Nanobody design against an RNase H-like domain from Austropuccinia psidii

An aspartate on an exposed strand is the landmark of this site, a negative charge beside a tyrosine and a patch of hydrophobic side chains. It belongs to the target, a reverse transcriptase/retrotransposon-derived RNase H-like domain-containing protein from Austropuccinia psidii MF-1. The structures and outcomes described here are all computed, and none comes from an experiment.

Target sequence: MAVDRVKAFESLKQALTTTPLLLMPDFKIPFKLYIDASRDGLGAALHQVQIIKDKPVEGPICFLSRKIKPTEARYGASQMECLCIVWALEKLNYFLGGCVF

Starting nanobody: QVQLVESGGGLVQPRGSLRLSCAASGFSTIISRMSWYRQAPGKEREMVSTISWLRGRTNYSDSVKGRFTISRDNAKNTVYLHMNSLKPEDTAVYYCNAGASGDGPWGQGTQVTVSS

Computed backbone of the complex, before any changes:
């Protein structure tokens, strides 16, 4: 538990400190939403695959994270995943506003 | 409407290697984790390996640890299972799964047979 929390934190910290170039959203193409739910926290990254210089390039548009509330700590893995999805969709409504996934 | 297509199975000699692929298509764009499960004749389906898309965290069952490697290609929506040092006990239908704890959609499976 504690070791897993440290590893998760270090992984997130690594991602934030090795900043990739963020893509500008292209609302004409589908978004990809990555989520990762654990007792260490909820994470999400919104991506797209865009054609740049005639090649497909996948890159991030934005990142989200949130700590688990005490009342959520008792959730099972499937419940935590659903929570993460609902939370991410709510926060990313600007990008996803009614888009069919 | 998520479709998962496994490929790369086949007949292989013991101590041989195979690479399985699981391509996801026609699905929603929400991606959490991908898993490989396997089911040998007369046995229950068991977890083999998992990978989280966002952080790349991997887990392996004890029976495959050190021999199998899971990896992902986010741009292709594809997950791979690199299987080395194969044993007859690894003979099974291998399935990929796109959900938490095996609740999500399943592929049709790909047969792996390790001859004695």
């Amino acid at each position: 538990m504690a070791v897993d929390r440290v590893k998760a934190f270090e992984s997130l910290k690594q991602a934030l400190t090795t900043t990739p170039l963020l893509l500008m959203p292209d609302f004409k193409i589908p978004f990809k939403l990555y989520i990762d739910a654990s007792r260490d926290g909820l994470g999400a990254a919104l991506h797209q695959v865009q054609i740049i210089k005639d090649k497909p390039v996948e890159g991030p548009i934005c990142f989200l994270s949130r700590k688990i509330k005490p009342t959520e700590a008792r959730y099972g893995a499937s419940q935590m995943e659903c929570l993460c999805i609902v939370w991410a969709l709510e926060k990313l409504n600007y990008f996803l506003g009614g888009c069919v996934f | 409407q998520v479709q998962l297509v496994e490929s790369g199975g086949g007949l292989v000699q013991p101590r041989g290697s195979l690479r399985l692929s699981c391509a996801a298509s026609g699905f929603s764009t929400i991606i959490s984790r991908m898993s490989w499960y396997r089911q040998a004749p007369g046995k229950e389906r068991e977890m083999v390996s998992t990978i989280s898309w966002l952080r790349g965290r991997t887990n392996y069952s004890d029976s495959v640890k050190g021999r199998f490697t899971i990896s992902r290609d986010n741009a292709k929506n594809t997950v791979y299972l690199h299987m080395n040092s194969l044993k007859p006990e690894d003979t099974a239908v291998y399935y990929c799964n796109a959900g938490a704890s095996g609740d999500g959609p399943w592929g049709q499976g790909t047969q792996v047979t390790v001859s004695s």

Numbering runs sequentially along each chain, without an antibody scheme. The nanobody's CDR1 pairs with the target strand through backbone hydrogen bonds, while CDR2 gathers around the aspartate, target Asp36. Every mutation is in the binder, and each variant is compared with the template, the best design so far.

The first variant changes serine 32 to tyrosine. This CDR1 serine rests against target Ile35 and hydrogen-bonds with target Glu81. With the tyrosine present, the binder's hold is predicted to loosen. No reliable complex emerges, perhaps because the ring cannot fit where the small hydroxyl does.

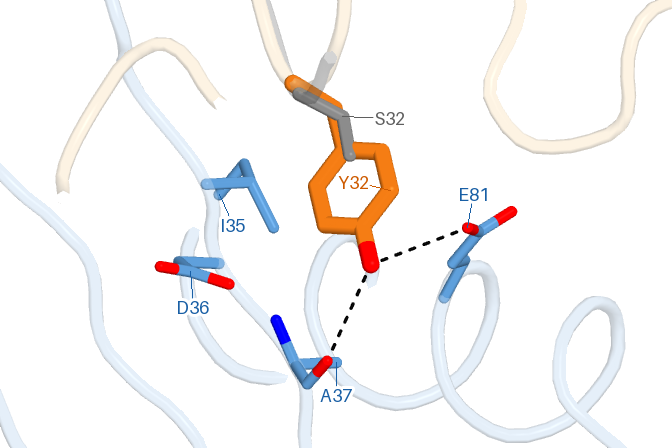
Serine 32 to tyrosine near target Ile35 and Glu81, with the old side chain gray, the new one orange and target residues blue. Only one of the repeated predictions is pictured each time, with dashes for its possible hydrogen bonds; a bond that most other predictions lack is treated as absent in the text.

Isoleucine 30 to valine comes with serine 32 to tryptophan. Ile30, also in CDR1, sits among target Leu33, Ile85, Leu89 and Phe101. Predicted affinity decreases relative to the template, and the binder's placement becomes uncertain. Valine may underfill the hydrophobic patch and tryptophan may crowd the strand, but their effects cannot be separated.

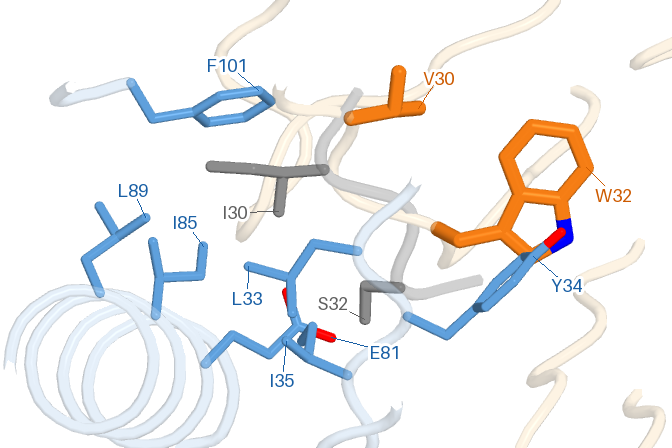
Isoleucine 30 to valine and serine 32 to tryptophan, with target Leu33, Ile35, Glu81 and Ile85.

Alanine 100 to histidine alters a CDR3 residue that only grazes target Glu81. The computed verdict is that it is inconsequential. Histidine leans on Glu81 and hydrogen-bonds with it, and binder Phe27 now meets target Pro30. The added bond may only repay the cost of displacing water.

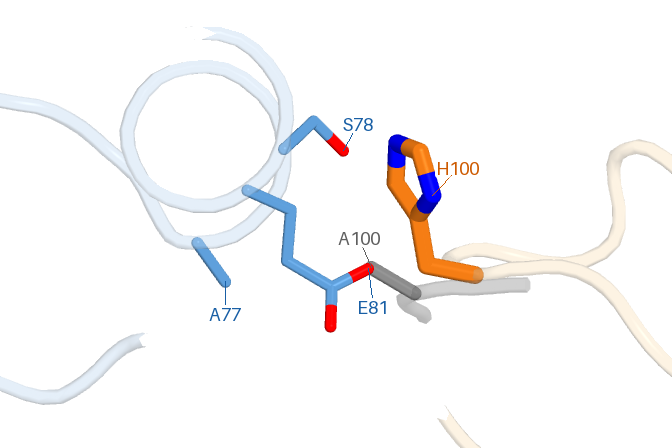
Alanine 100 to histidine beside target Ala77, Ser78 and Glu81.

Another variant combines isoleucine 31 to methionine, tryptophan 53 to arginine and arginine 55 to glycine. Ile31 pairs its backbone with target Leu33 and Ile35 and, like Trp53 in CDR2, touches target Tyr34. Arg55 forms a salt bridge with target Asp36. For binding, this design is predicted to be far inferior to the template. It has no dependable pose. Losing the side chain that meets Asp36 could contribute, though no mutation is isolated.

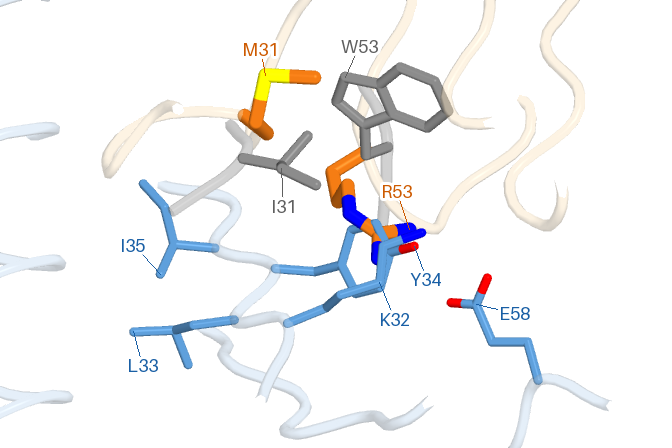
Isoleucine 31 to methionine and tryptophan 53 to arginine, laid onto the earlier pose near target Leu33, Tyr34 and Ile35.

Tryptophan 53 to aspartate, alone, replaces the ring that lies against target Tyr34. The complex is expected to form less readily. The model cannot place the binder with confidence. A short carboxylate probably covers the tyrosine poorly and brings negative charge toward an already acidic site.

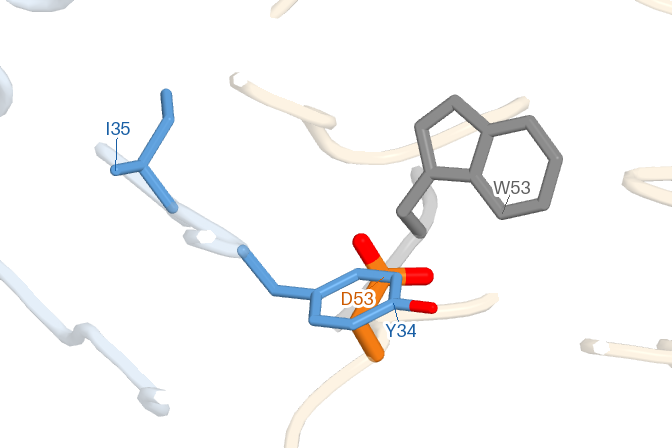
Tryptophan 53 to aspartate beside target Tyr34 and Ile35.

Serine 28 to glutamine, threonine 29 to valine and tryptophan 53 to leucine come together. In CDR1, Ser28 touches target Phe101 and Thr29 pairs its backbone with target Leu33, while Trp53 covers target Tyr34. With these mutations, the modelled hold loosens greatly. No convincing arrangement remains. Valine retains the backbone groups, so a shift in loop shape or lost packing may be responsible.

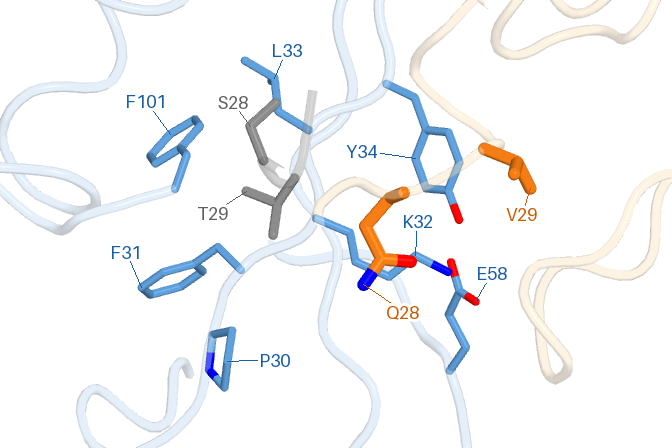
Serine 28 to glutamine and threonine 29 to valine, laid onto the earlier pose near target Lys32, Leu33 and Phe101.

Serine 28 to phenylalanine and serine 32 to leucine replace the small residues next to target Phe101 and target Ile35 and Glu81, respectively. Computed affinity decreases, and the pose is unresolved. Leucine cannot hydrogen-bond with Glu81, and either larger side chain could crowd the interface.

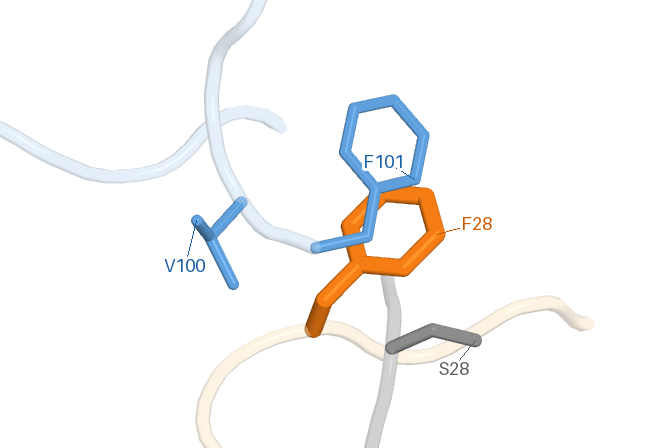
Serine 28 to phenylalanine, laid onto the earlier pose beside target Val100 and Phe101.

Alanine 100 to tyrosine revisits the position at the fringe of target Glu81. The prediction rates it neither helpful nor harmful. The ring lies against target Glu81 and Ile85. As with histidine, extra contact brings no benefit, suggesting that this position has room but contributes little.

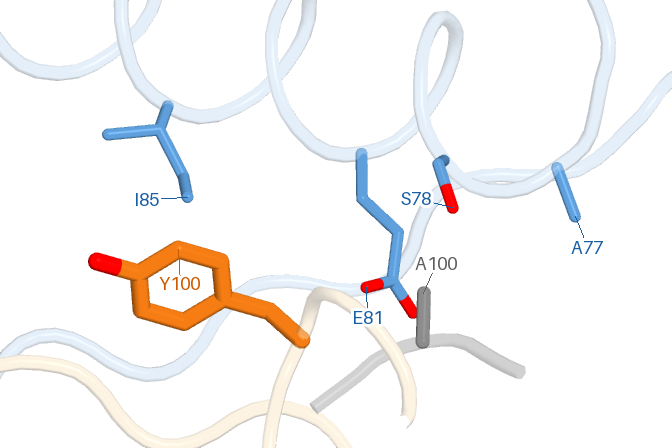
Alanine 100 to tyrosine near target Ser78, Glu81 and Ile85.

Serine 28 to phenylalanine is next paired with arginine 57 to valine. Ser28 borders target Phe101, and Arg57 in CDR2 makes a salt bridge with target Asp36. The result is predicted to be an inferior binder, with no trustworthy pose. Valine cannot pair with the charge, although the phenylalanine may also be responsible.

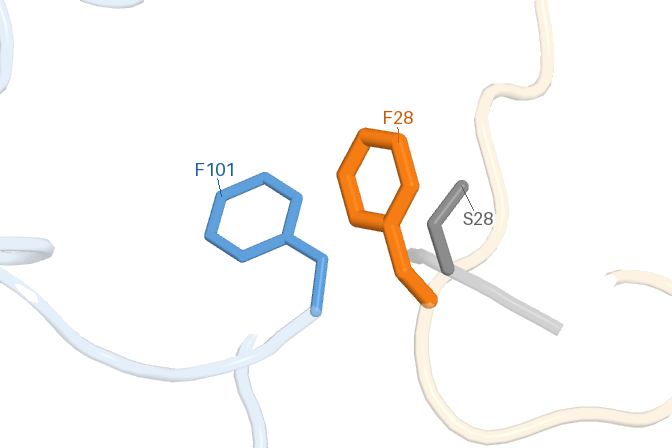
Serine 28 to phenylalanine, laid onto the earlier pose next to target Phe101.

Threonine 29 to glutamate, arginine 57 to lysine and aspartate 103 to glutamine form one variant. Thr29 pairs with target Leu33, Arg57 bridges to target Asp36, and Asp103 in CDR3 has no lasting partner. The complex should form less readily, according to the prediction. Its geometry is uncertain. Lysine keeps the charge but not arginine's hydrogen-bonding shape, and glutamate might disturb the strand pairing.

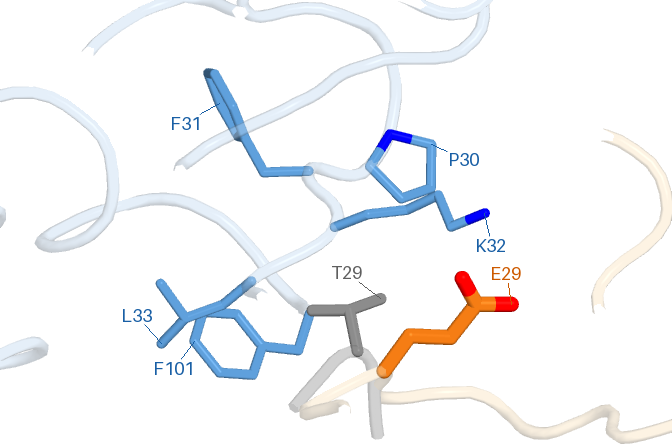
Threonine 29 to glutamate near target Lys32, Leu33 and Phe101.

Isoleucine 30 to threonine changes only the residue nestled among target Leu33, Ile85, Leu89 and Phe101. The predicted hold loosens, and the binder finds no settled position. A smaller, polar side chain likely leaves the patch underfilled and buries a hydroxyl without a partner.

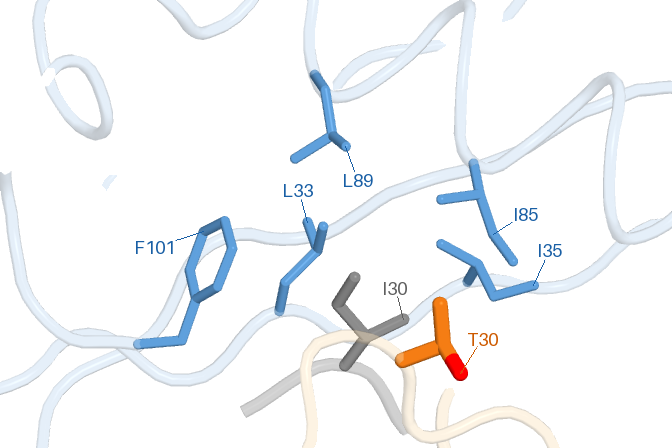
Isoleucine 30 to threonine among target Leu33, Ile85, Leu89 and Phe101.

Threonine 29 to isoleucine accompanies leucine 54 to tyrosine. Thr29 lies along target Leu33, and Leu54 in CDR2 fits against target Tyr34, Asp36, Gly43 and Ala44. Modelled affinity falls sharply. No credible complex is obtained. Tyrosine may be too long for that shallow recess, but the change at 29 could matter too.

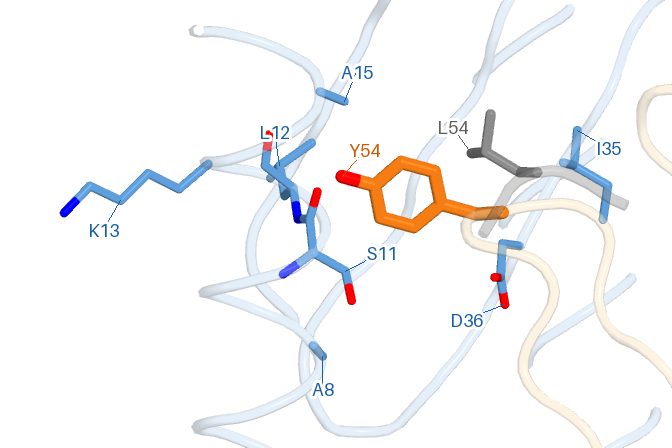
Leucine 54 to tyrosine, laid onto the earlier pose near target Leu12, Ile35 and Asp36.

Leucine 54 to glutamine alters the same residue by itself, over target Gly43 and Ala44. The computed verdict is detrimental. The pose is again unreliable. Glutamine is of similar size, so the recess appears to prefer a nonpolar occupant.

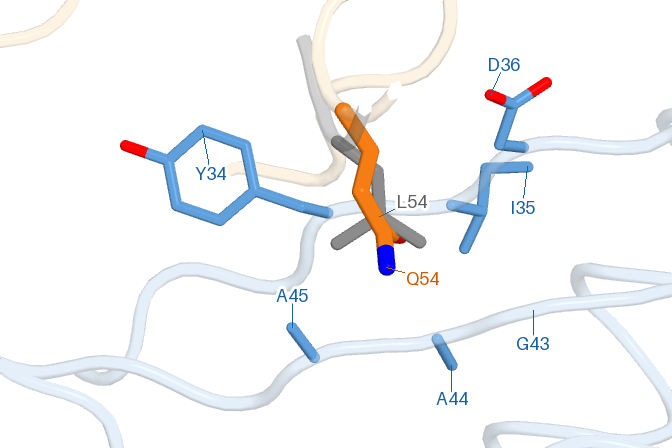
Leucine 54 to glutamine near target Tyr34, Asp36, Gly43 and Ala44.

Isoleucine 31 to valine, serine 32 to threonine and tryptophan 53 to arginine alter residues facing target Tyr34, Ile35 and Glu81. The variant is predicted to bind on par with the template. Val31 keeps the backbone pairing and touches target Lys32 and Tyr34. Thr32 stays against Ile35 without the Glu81 bond, and Arg53 lies on Tyr34. Binder Phe27 reaches target Pro30, while binder Ile30 leaves target Leu33. Valine and threonine presumably preserve the fit, and arginine's long, flat-ended side chain can stand in for a ring.

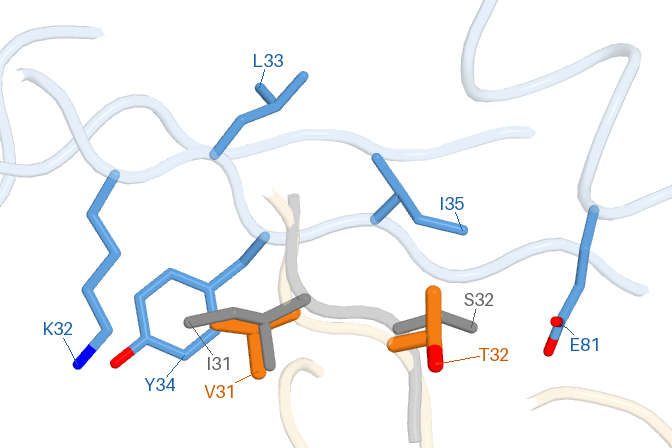
Isoleucine 31 to valine and serine 32 to threonine along target Lys32 to Ile35, with Glu81.

Arginine 55 to histidine replaces a residue that presses against target Asp36 and forms a salt bridge with it. The complex is expected to form as readily as before. Histidine hydrogen-bonds with Asp36, so a polar partner seems sufficient here, at least while binder Arg57 supplies a charge.

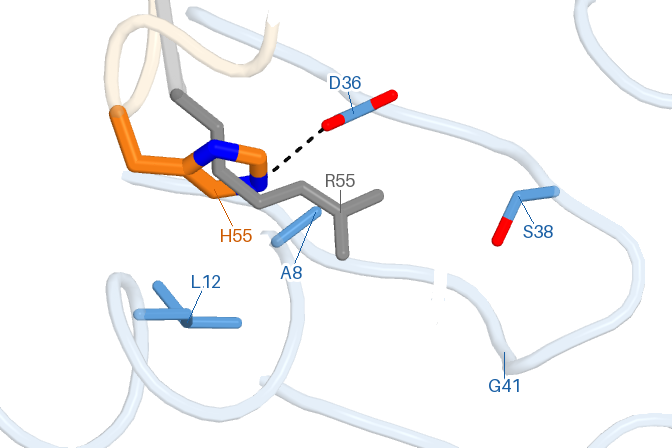
Arginine 55 to histidine near target Asp36 and Ser38.

Phenylalanine 27 to tyrosine, serine 52 to histidine and aspartate 103 to asparagine are introduced together. Ser52 in CDR2 hydrogen-bonds with target Asp36, while Phe27 in CDR1 and Asp103 have no consistent contacts. The predicted hold tightens, and this variant becomes the template. Tyr27 rests on target Lys32, and His52 both bonds with and leans on Asp36. Asn103 still has no regular partner, but removes a negative charge. Fuller enclosure of Asp36 is a plausible gain, though credit belongs to the set.

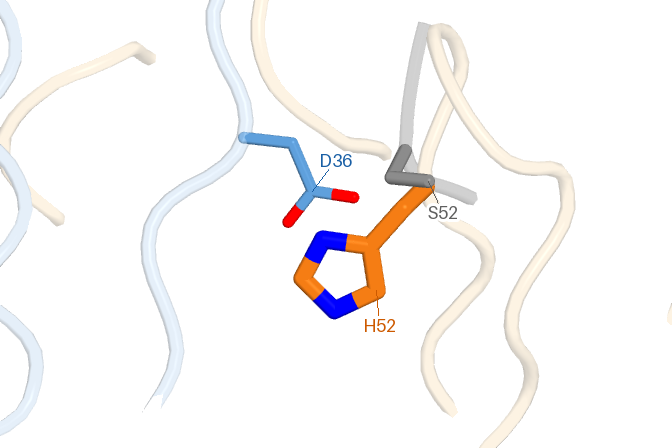
Serine 52 to histidine beside target Asp36.

Isoleucine 31 to tyrosine changes the residue that touches target Tyr34 and pairs with target Leu33 and Ile35. Predicted affinity increases, and the mutation joins the template. Tyr31 keeps the backbone bonds and spreads over target Lys32 and Tyr34. Binder framework residues Asn74 and Asn77 hydrogen-bond with Lys32, Asn74 also touches Tyr34, and binder Leu54 loses target Gly43. The broad ring probably covers this face of the strand more fully.

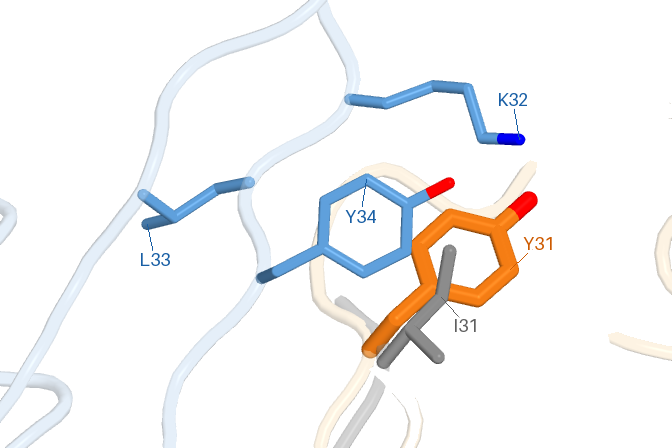
Isoleucine 31 to tyrosine against target Lys32, Leu33 and Tyr34.

Arginine 33 to lysine comes with tryptophan 53 to tyrosine. In the template, Arg33 of CDR1 forms a salt bridge with target Glu81, and Trp53 lies on target Tyr34. The pair is predicted to be beneficial and is carried forward. Both contacts survive. Binder Tyr27 and Arg57 gain hydrogen bonds to the backbones of target Phe31 and Ala37, respectively, while the Asn74 and Asn77 contacts disappear. The slimmer side chains may let the loops settle better, but neither is tested alone.

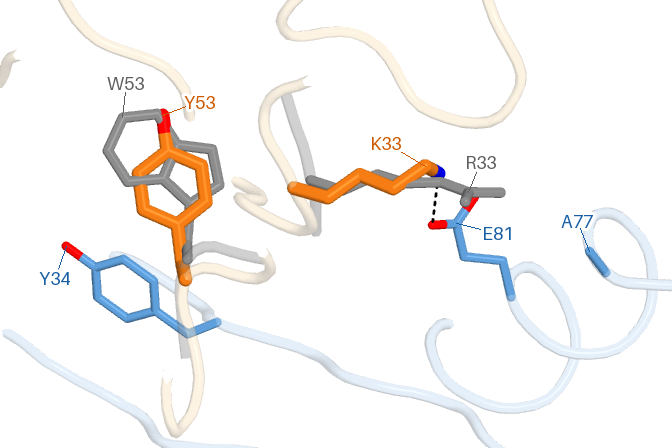
Arginine 33 to lysine and tryptophan 53 to tyrosine, with target Tyr34, Ala77 and Glu81.

Serine 32 to methionine replaces the hydroxyl between target Ile35 and Glu81. In predicted binding, the variant is far inferior to the template. It yields no dependable pose. Since threonine was tolerated without the Glu81 bond, bulk is the likelier problem, even for a flexible chain.

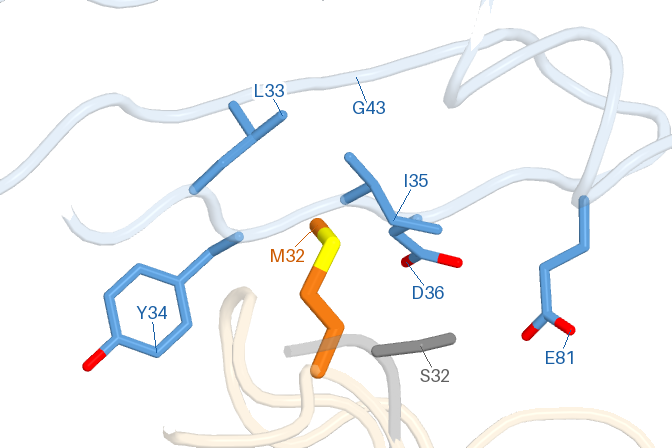
Serine 32 to methionine, laid onto the earlier pose near target Ile35, Asp36 and Glu81.

The best design overall carries Tyr27, Tyr31, Lys33, His52, Tyr53 and Asn103. It is predicted to bind far better than the starting nanobody, with moderate confidence in its interface.

Final nanobody: QVQLVESGGGLVQPRGSLRLSCAASGYSTIYSKMSWYRQAPGKEREMVSTIHYLRGRTNYSDSVKGRFTISRDNAKNTVYLHMNSLKPEDTAVYYCNAGASGNGPWGQGTQVTVSS

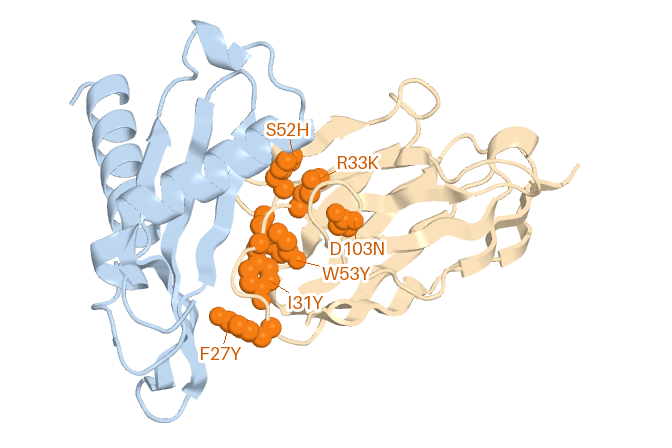
The final complex, with the target pale blue, the binder pale orange and side chains that differ from the start as orange spheres.

The predictions favor a binder whose residues 29 and 31 pair their backbones with target Leu33 and Ile35. Binder position 30 suits a hydrophobic isoleucine against target Leu33 and Ile85, and position 54 a leucine over target Gly43 and Ala44. Around target Tyr34, they favor tyrosine at 31 and a ring or long side chain at 53. Target Asp36 is best surrounded by donors and positive charge, here binder His52, Arg55 and Arg57, with histidine acceptable at 55. Target Glu81 is met by a small hydroxyl at binder position 32, a cation at 33 and binder Ser101.

The predictions argue against bulk at 32, polar replacements at 30 or 54, and aspartate at 53. Enlarging residue 100 gains nothing. Mutations at 28, 29 and 57 appear only in combinations that fare worse, so they call for caution without being individually ruled out.